Designing a minibinder for an aminoglycoside adenylyltransferase

The starting design is a 64-residue minibinder with three helices, and it meets its target mainly through the second helix, the long loop that follows, and one face of the third helix. The target is an aminoglycoside adenylyltransferase from Pontibacillus yanchengensis. The structures and binding effects described here all come from computer models, and none is an experimental measurement.

Target sequence: MVRLERFTQQDFDLLLSWVESKTFMHQWTGNYFTYPLTREQLEGYIEGANEPGATKYIYKAVEENTGHTIGHISITKIDWNNQSGRIGRVLIGDKRFLGKGIGKEMVHKATAIAFDILQLHRVSLGVFDFNISAFHTYEKVGYQKEGLLREARKFGDEYWSLIEMSILRREWETSYKTKGRE

Starting binder sequence: MTVEEYVEEFAKRAGEELTEREKERVAFNYQQGDALDENGDFFKTEEEEIEYFVKSWKEILKRR

Co-folded model of the target and the binder:
């Protein structure tokens, strides 16, 4: 069982320790950060987050039996006028929890915050087309593929394609709200 | 298994030498996924998981 707690400066060192390479970071967040990841970059990342009316809410995932922080997830690009937002920066950091449904649980709980607490209408996310396991995780939570942004992200001399996915509040409420806990 | 061991077994099952970039993608897929198939079911063993994703990976390569 995982709970989401606000990500703060006390969590920086652990997150830094999980980001092991430039390629890992790009696969995780594209070019949002510049490798190597630094505390200064994370200070900017959390600025204005998690406040009433914020456009970003940033969380750590905490394993309930141990109290250990094991992952990271955010709700970003919140558009209050259109009641939409985006799940991003999903990371399973603690390798002891691989293959245990932790990614699904983290995404399900972030989606619950977006719909049930922030009262959004639509939540979206992107996943690189080669990240098949993550795509299955998002489908299990209730996200549906909307399209492929062909070669939309540059890394070195390569261009990577991004699958766009979304879920609507009515789909959440009728079909998926309780499934991530089962 | 470690991430490094997983990548090595993946390459063996694929029957191919992986480029460094391919190894990085396989590693990330293992670390950042839940070991779920297309129906949202857990694989019973890591061998089944690797075989599944090797097949998917080969299908993606055919599309290039």
């Amino acid at each position: 069982m995982v709970r989401l707690e606000r990500f703060t400066q006390q969590d920086f060192d652990l997150l830094l320790s999980w980001v092991e390479s430039k390629t890992f970071m790009h696969q995780w967040t594209g070019n949002y950060f510049t490798y190597p990841l630094t505390r200064e970059q994370l200070e900017g990342y959390i600025e204005g987050a998690n406040e009433p009316g914020a456009t970003k809410y940033i969380y750590k995932a905490v394993e309930e039996n141990t109290g250990h922080t094991i992952g990271h997830i955010s709700i970003t690009k919140i558009d209050w006028n259109n009641q939409s937002g985006r799940i991003g920066r999903v990371l399973i950091g603690d390798k002891r929890f691989l293959g245990k449904g932790i990614g699904k649980e983290m995404v399900h709980k972030a989606t619950a915050i977006a719909f049930d607490i922030l009262q959004l209408h639509r939540v979206s996310l992107g996943v690189f087309d080669f990240n098949i396991s993550a795509f299955h995780t998002y489908e299990k939570v209730g996200y549906q593929k909307e399209g492929l942004l062909r070669e939309a992200r540059k890394f070195g001399d390569e261009y990577w394609s991004l699958i766009e996915m979304s879920i609507l509040r009515r789909e959440w409420e009728t079909s998926y709200k309780t499934k991530g806990r089962e | 298994m470690t991430v490094e061991e997983y990548v090595e077994e993946f390459a063996k099952r694929a029957g191919e030498e992986l480029t460094e970039r391919e190894k990085e993608r396989v590693a990330f897929n293992y670390q950042q996924g839940d070991a779920l198939d297309e129906n949202g079911d857990f694989f019973k063993t890591e061998e089944e998981e690797i075989e599944y994703f090797v097949k998917s990976w080969k299908e993606i390569l055919k599309r290039r």

On the binder's second helix, Arg21 and Arg25 form salt bridges with the target's Glu158, while Phe28 nestles among the target's Phe24, Gln27, Trp28 and Asn131. In the binder's loop, Asp34 hydrogen bonds to the target's backbone from Ile102 to Lys104, and Leu36 rests against the target's His136 and Lys140. The third helix brings the binder's Tyr52, Phe53 and Ile60 up to the target's surface between Phe130 and His136.

Each round makes one or more substitutions in the binder and compares the result with the best design so far.

Round 1. Changing arginine 21 to valine, aspartate 37 to serine and glutamate 38 to leucine is predicted to diminish binding. The binder's Arg21 lies against the target's Phe155 and pairs with its Glu158, whereas the two acidic loop residues only graze the area around the target's His136. Valine has neither arginine's reach nor its charge, making it a plausible culprit. However, the variant cannot be placed reliably on the target, and the three effects cannot be separated.

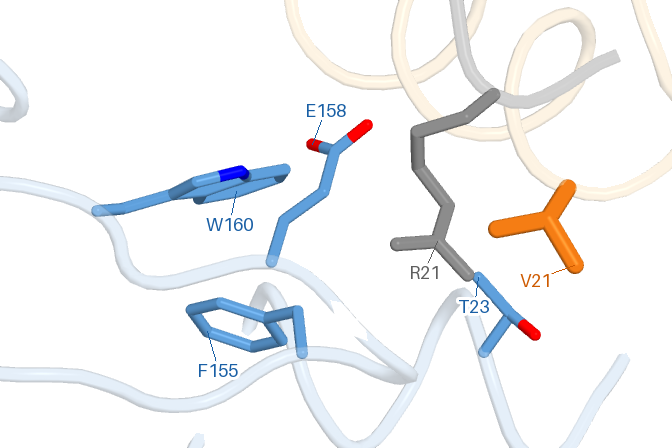
Arginine 21 to valine near the target's Thr23, Phe155, Glu158 and Trp160, with the old side chain in gray, the new one in orange and target residues in blue. Here and below, any dashes link polar atoms that lie close in one sampled model; the text goes by what most predictions agree on, which may be fewer bonds.

Round 2. Arginine 21 to lysine, alanine 35 to methionine and leucine 36 to phenylalanine are together predicted to destabilize the complex severely. No trustworthy binding position emerges. Lysine keeps the charge suited to the target's Glu158 but lacks arginine's flat, branched tip. The other two substitutions add bulk to the loop, where the binder's Ala35 skims the target's Ser133 and its Leu36 fits against the target's His136 and Lys140. Crowding is one possible explanation.

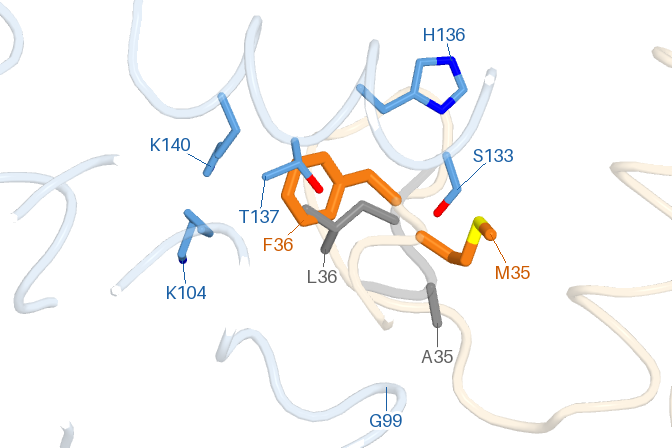
Leucine 36 to phenylalanine and alanine 35 to methionine, laid onto the earlier design's pose, near the target's Gly99, Ser133, His136 and Lys140.

Round 3. The substitutions are glutamate 24 to aspartate, alanine 35 to leucine and leucine 36 to histidine, and they are predicted to diminish binding. On the second helix, the binder's Glu24 hydrogen bonds to the target's Thr23, which the shorter aspartate may struggle to reach. The loop also gains bulk at position 35 and trades a hydrophobic side chain for a polar ring at 36. These remain guesses, since the variant's placement is uncertain.

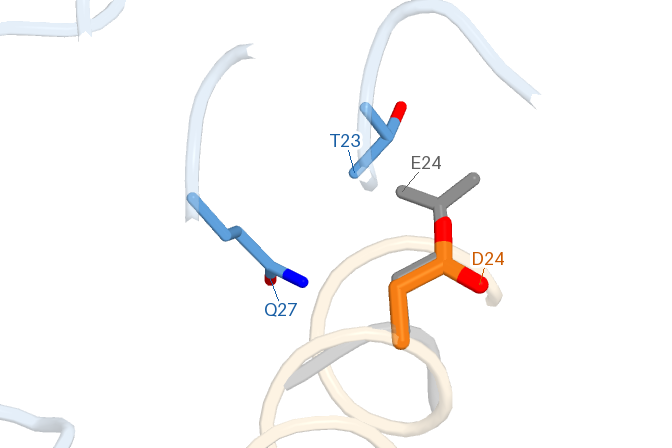
Glutamate 24 to aspartate beside the target's Thr23 and Gln27.

Round 4. A single substitution, alanine 35 to proline, is predicted to boost binding greatly. Where alanine only brushes the target's Ser133, proline settles against the target's Gly99. Ser133 also changes partners, giving up a hydrogen bond to the backbone of the binder's Asp34 and gaining new ones with the binder's Asn29. Proline's ring restricts the backbone, so it may hold the loop in a shape that suits this surface. The design with Pro35 becomes the best so far.

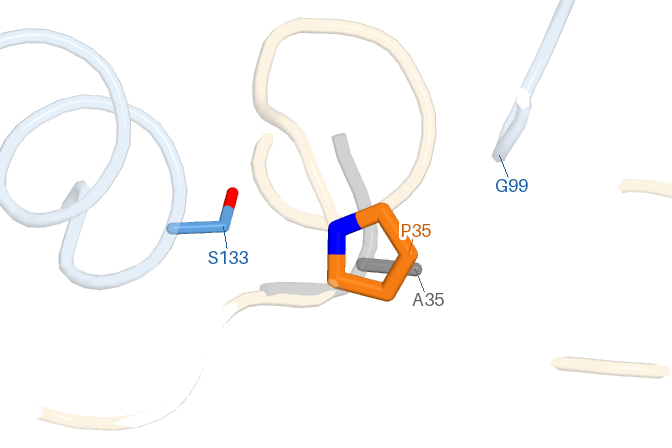
Alanine 35 to proline with the target's Gly99 and Ser133.

Round 5. On the third helix, serine 56 to histidine is predicted to diminish binding sharply. Histidine makes fuller contact with the target's Ile132 than serine does, but the binder's loop loses ground: Gln32 no longer leans on the target's Ile92, and Asp34 lets go of the target's Gly103. The larger ring may act as a wedge that shifts the binder, gaining a local contact at the expense of more valuable ones.

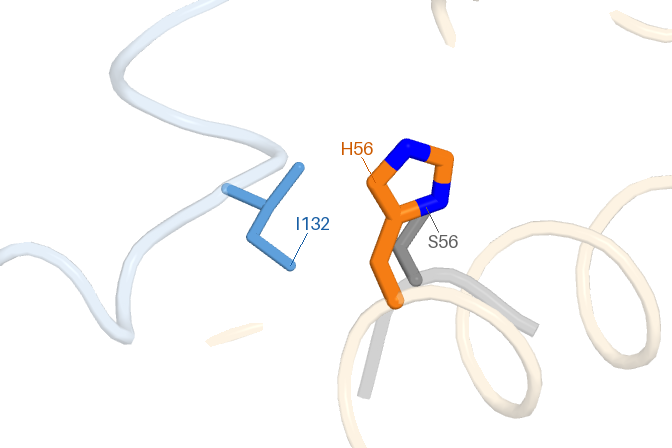
Serine 56 to histidine next to the target's Ile132.

Round 6. Glycine 33 to alanine, paired with phenylalanine 53 to isoleucine, is predicted to destabilize the complex substantially. The model finds no dependable fit for this variant. The binder's Gly33 passes close to the target's Ser133, Ala134 and Thr137, where even a methyl group might be unwelcome, and glycine also permits backbone angles that alanine resists. Isoleucine, meanwhile, removes the ring that covers the target's Ile132 and Ser133. Either substitution could be responsible.

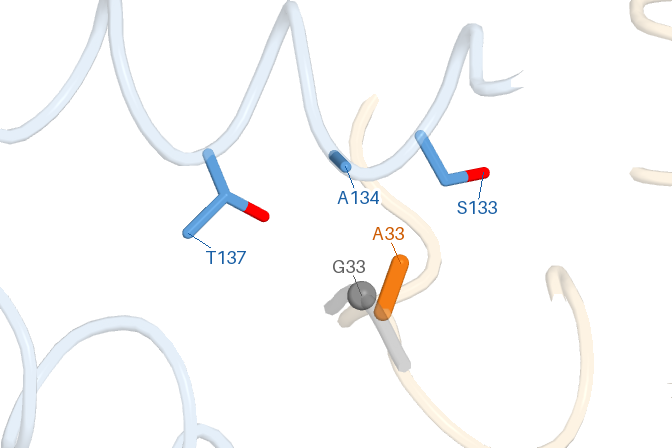
Glycine 33 to alanine near the target's Ser133, Ala134 and Thr137.

Round 7. At the binder's last residue, arginine 64 to lysine leaves predicted binding essentially unchanged. Both positively charged side chains form a salt bridge with the target's Asp129, so the swap preserves the chemistry. Arg64 stays.

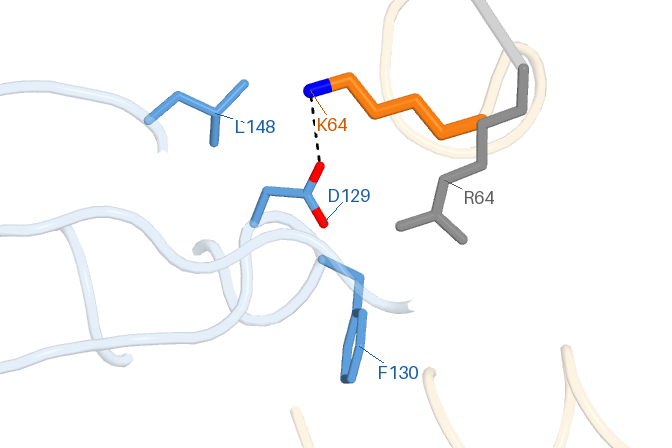
Arginine 64 to lysine with the target's Asp129, Phe130 and Leu148.

Round 8. Arginine 64 to leucine is predicted neither to stabilize nor to destabilize the complex appreciably. Uncharged leucine gives up the salt bridge and makes only glancing contact with the target's Asp129. Some hydrogen bonds to the target's Ser133 also move from the binder's Asn29 to the backbone of its Gly33 and Asp34. The terminal salt bridge seems to contribute little, perhaps because chain ends tend to be mobile and exposed to water. Arg64 is again retained.

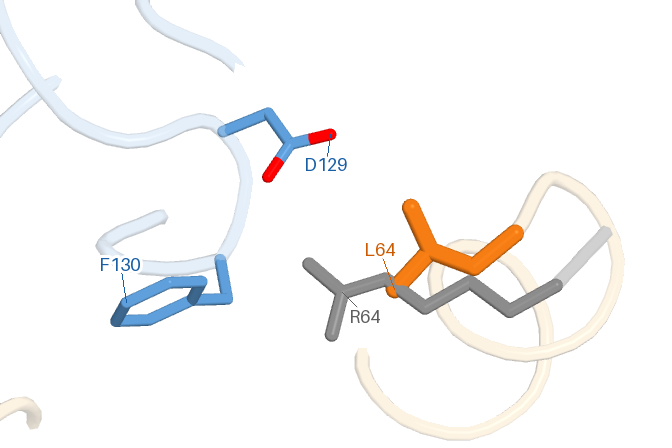
Arginine 64 to leucine with the target's Asp129 and Phe130.

Round 9. With leucine 36 to tryptophan and phenylalanine 53 to histidine, the design is predicted to suffer a large loss of binding. Tryptophan spreads beyond the target's His136 and Lys140 to its Lys104 and Thr137, and histidine adds a hydrogen bond to the target's Ser133. Yet the backbone hydrogen bond from position 36 to His136 disappears, the binder's Asp34 loses contacts with the target's Gly103 and Thr137, and the binder's Phe42 leaves the target's Gly101. The bulky tryptophan may be prying the loop away, though this pair does not isolate it.

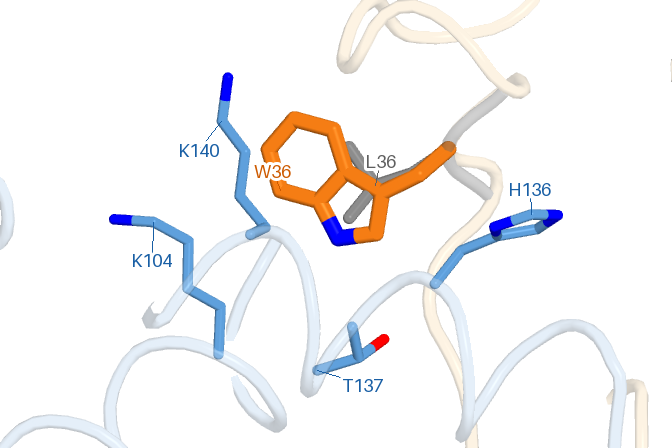
Leucine 36 to tryptophan among the target's Lys104, His136, Thr137 and Lys140.

Round 10. Valine 3 to serine, arginine 25 to glutamine and glutamine 32 to valine are predicted to diminish binding heavily, and the variant has no well-defined position on the target. Each substitution alters an existing contact. The binder's Val3 touches the target's Lys95, its Arg25 pairs with the target's Glu158, and its Gln32 hydrogen bonds to the backbone of the target's Ile92. Neutral glutamine cannot form the salt bridge and valine's side chain cannot hydrogen bond, so several losses may add up.

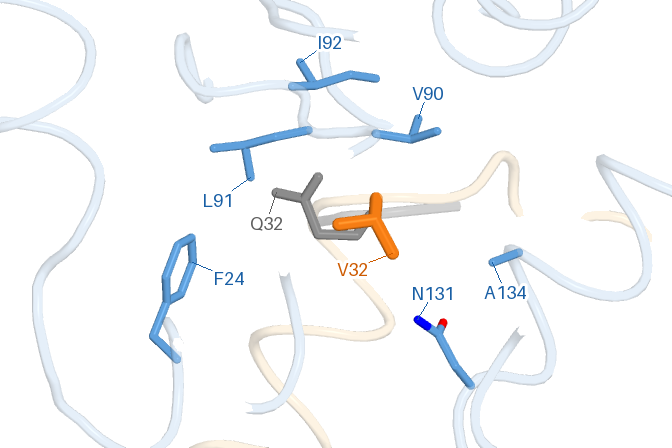
Glutamine 32 to valine near the target's Phe24, Leu91, Ile92 and Asn131.

Round 11. Combining phenylalanine 42 to histidine with isoleucine 60 to valine is predicted to destabilize the complex markedly. The binder's Phe42 rests on the target's Gly101, but histidine finds no lasting partner. On the third helix, the shorter valine hardly reaches the target's Ile132, and in the loop the binder's Asp34 loses its packing against the target's Gly103. Both substitutions reduce hydrophobic surface, which probably loosens the fit.

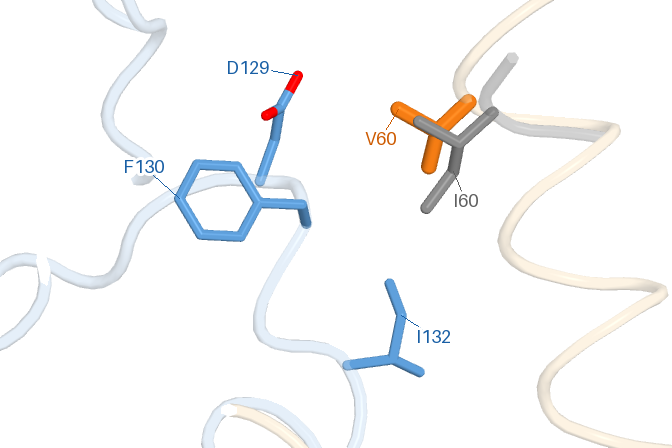
Isoleucine 60 to valine near the target's Asp129, Phe130 and Ile132.

Round 12. Aspartate 34 to glutamate and phenylalanine 42 to tyrosine are predicted to stabilize the complex. In the best design so far, the binder's Asp34 hydrogen bonds to the target's backbone at Gly103 and Lys104. The longer glutamate extends this to Gly101 and Ile102, while giving up a side-chain hydrogen bond to the target's Thr137. A target helix begins here, and the exposed backbone NH groups at the start of a helix are natural partners for a carboxylate. Tyr42 only skims the target's Gly101 and Lys104, so glutamate looks the likelier contributor, although neither is tested alone. Both are carried forward.

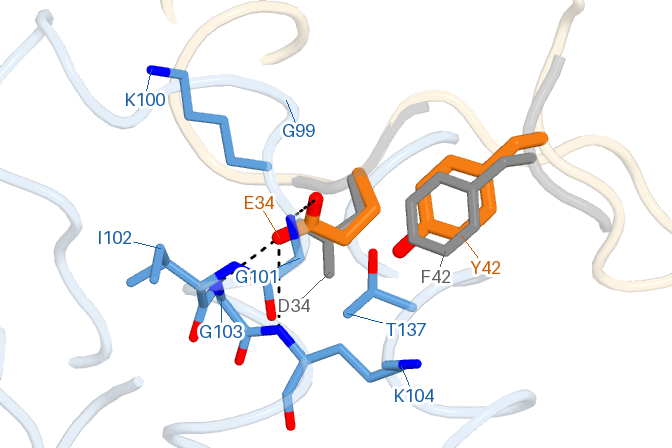
Aspartate 34 to glutamate and phenylalanine 42 to tyrosine beside the target's Gly99 to Lys104 stretch and Thr137.

Round 13. Asparagine 29 to histidine, tyrosine 42 to leucine and tyrosine 52 to isoleucine are predicted to diminish binding steeply. The binder's Asn29 hydrogen bonds to the target's Ser133 and the backbone of its Ile132, an arrangement that a bigger ring may be unable to copy. The other substitutions remove aromatic rings, including the one lying against the target's His136. With no credible model of the bound variant, the cause stays open.

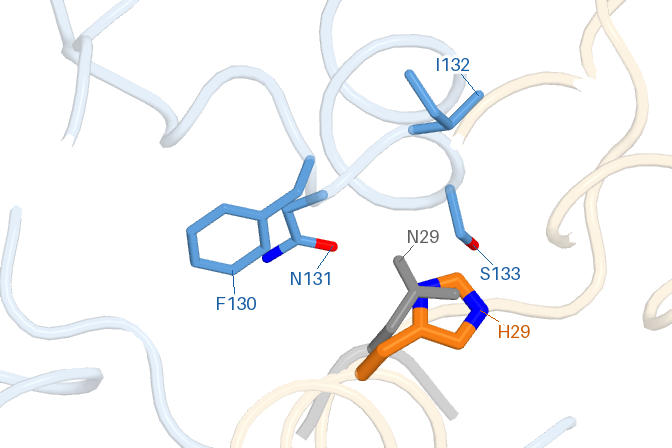
Asparagine 29 to histidine beside the target's Phe130, Asn131, Ile132 and Ser133.

Round 14. Phenylalanine 28 to tyrosine makes little difference to predicted binding. The binder's ring keeps its place among the target's Phe24, Gln27, Trp28 and Asn131, and the new hydroxyl hydrogen bonds to the backbone of Gln27 and Trp28. Those bonds may merely repay the cost of taking the hydroxyl out of water. The binder keeps Phe28 after this round.

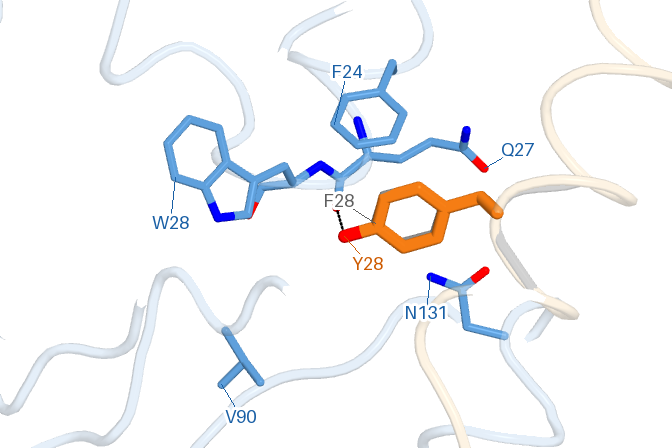
Phenylalanine 28 to tyrosine among the target's Phe24, Gln27, Trp28 and Asn131.

Round 15. After glutamate 49 to arginine and isoleucine 50 to alanine, the complex is predicted to be about as stable as before. Neither original residue on the third helix has a persistent contact with the target. Arginine just reaches the target's Ser133 and alanine makes no lasting contact, so the interface hardly changes. The pair is not adopted.

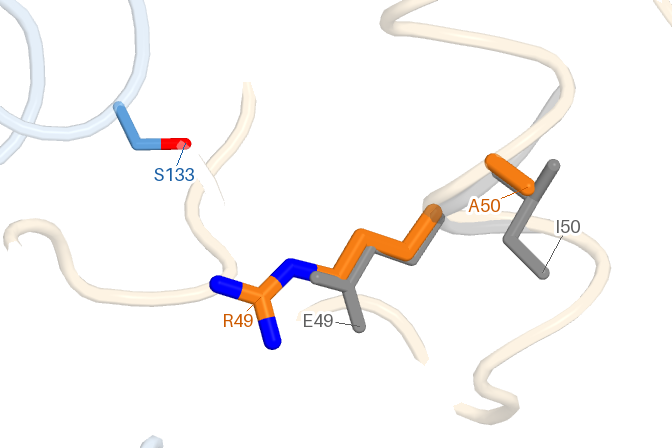
Glutamate 49 to arginine and isoleucine 50 to alanine near the target's Ser133.

Round 16. Phenylalanine 28 to tyrosine, glutamate 49 to arginine and phenylalanine 53 to histidine are jointly predicted to boost binding. The binder's Tyr28 again bonds to the target's backbone. His53 only grazes the target's Phe130 and Ile132, withdrawing from the target's Ser133, to which the binder's Arg49 now hydrogen bonds. The binder's Tyr52 also gains contact with Ile132, and its Asn29 moves a hydrogen bond from the backbone of Ile132 to that of Phe130. The smaller histidine may make room for arginine. Each substitution has appeared before in a variant with no predicted gain, which suggests that context matters, and none can take sole credit. All three are kept.

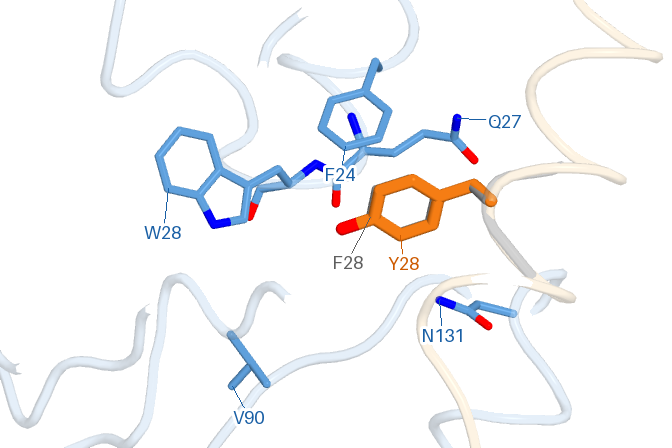
Phenylalanine 28 to tyrosine with the target's Phe24, Gln27, Trp28, Val90 and Asn131.

This last design is the best overall. It differs from the start by Tyr28, Glu34, Pro35, Tyr42, Arg49 and His53, has a confidently modelled interface, and is predicted to bind far more strongly.

Final binder sequence: MTVEEYVEEFAKRAGEELTEREKERVAYNYQQGEPLDENGDYFKTEEERIEYHVKSWKEILKRR

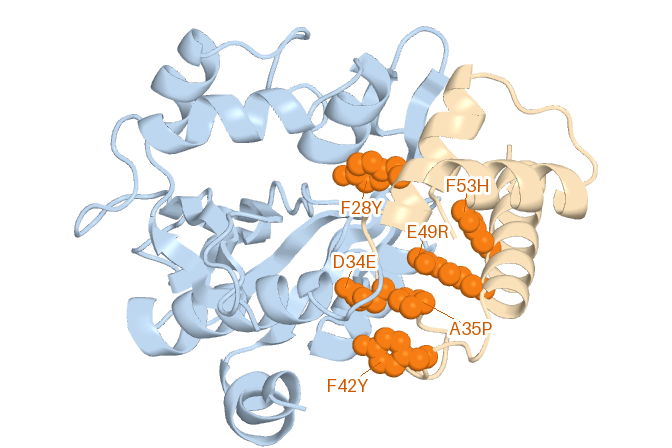
The whole final complex, with the target in pale blue, the binder in pale orange and the side chains that differ from the start as orange spheres.

Against this target, the predictions favor a binder with a closely fitted loop. Proline at 35, beside the target's Gly99, gives the clearest predicted gain. The favored loop also has glutamate at 34 to cap the target helix beginning at Ile102, and it keeps Gly33, Gln32 for the backbone of the target's Ile92, Leu36 against the target's His136 and Lys140, and phenylalanine or tyrosine at 42.

On the second helix, the favored designs keep arginines at 21 and 25 for the target's Glu158, Glu24 by the target's Thr23, and phenylalanine or tyrosine at 28 against the target's Phe24 and Trp28. Asn29 supplies hydrogen bonds along the target's Phe130 to Ser133 stretch. The third helix covers that stretch and the target's His136 with Tyr52, a small residue at 56 and Ile60, while Arg49 and His53 are favored in company with Tyr28. Position 64 tolerates lysine or leucine.

The predictions argue against histidine at 56 and, less directly, against bulky rings at 36, long side chains at 35, and removing the charges at 21 and 25. Those last warnings come from grouped substitutions and are less certain. Above all, the models disfavor added contacts that come at the cost of the loop's hold on the target's Gly101 to Lys104.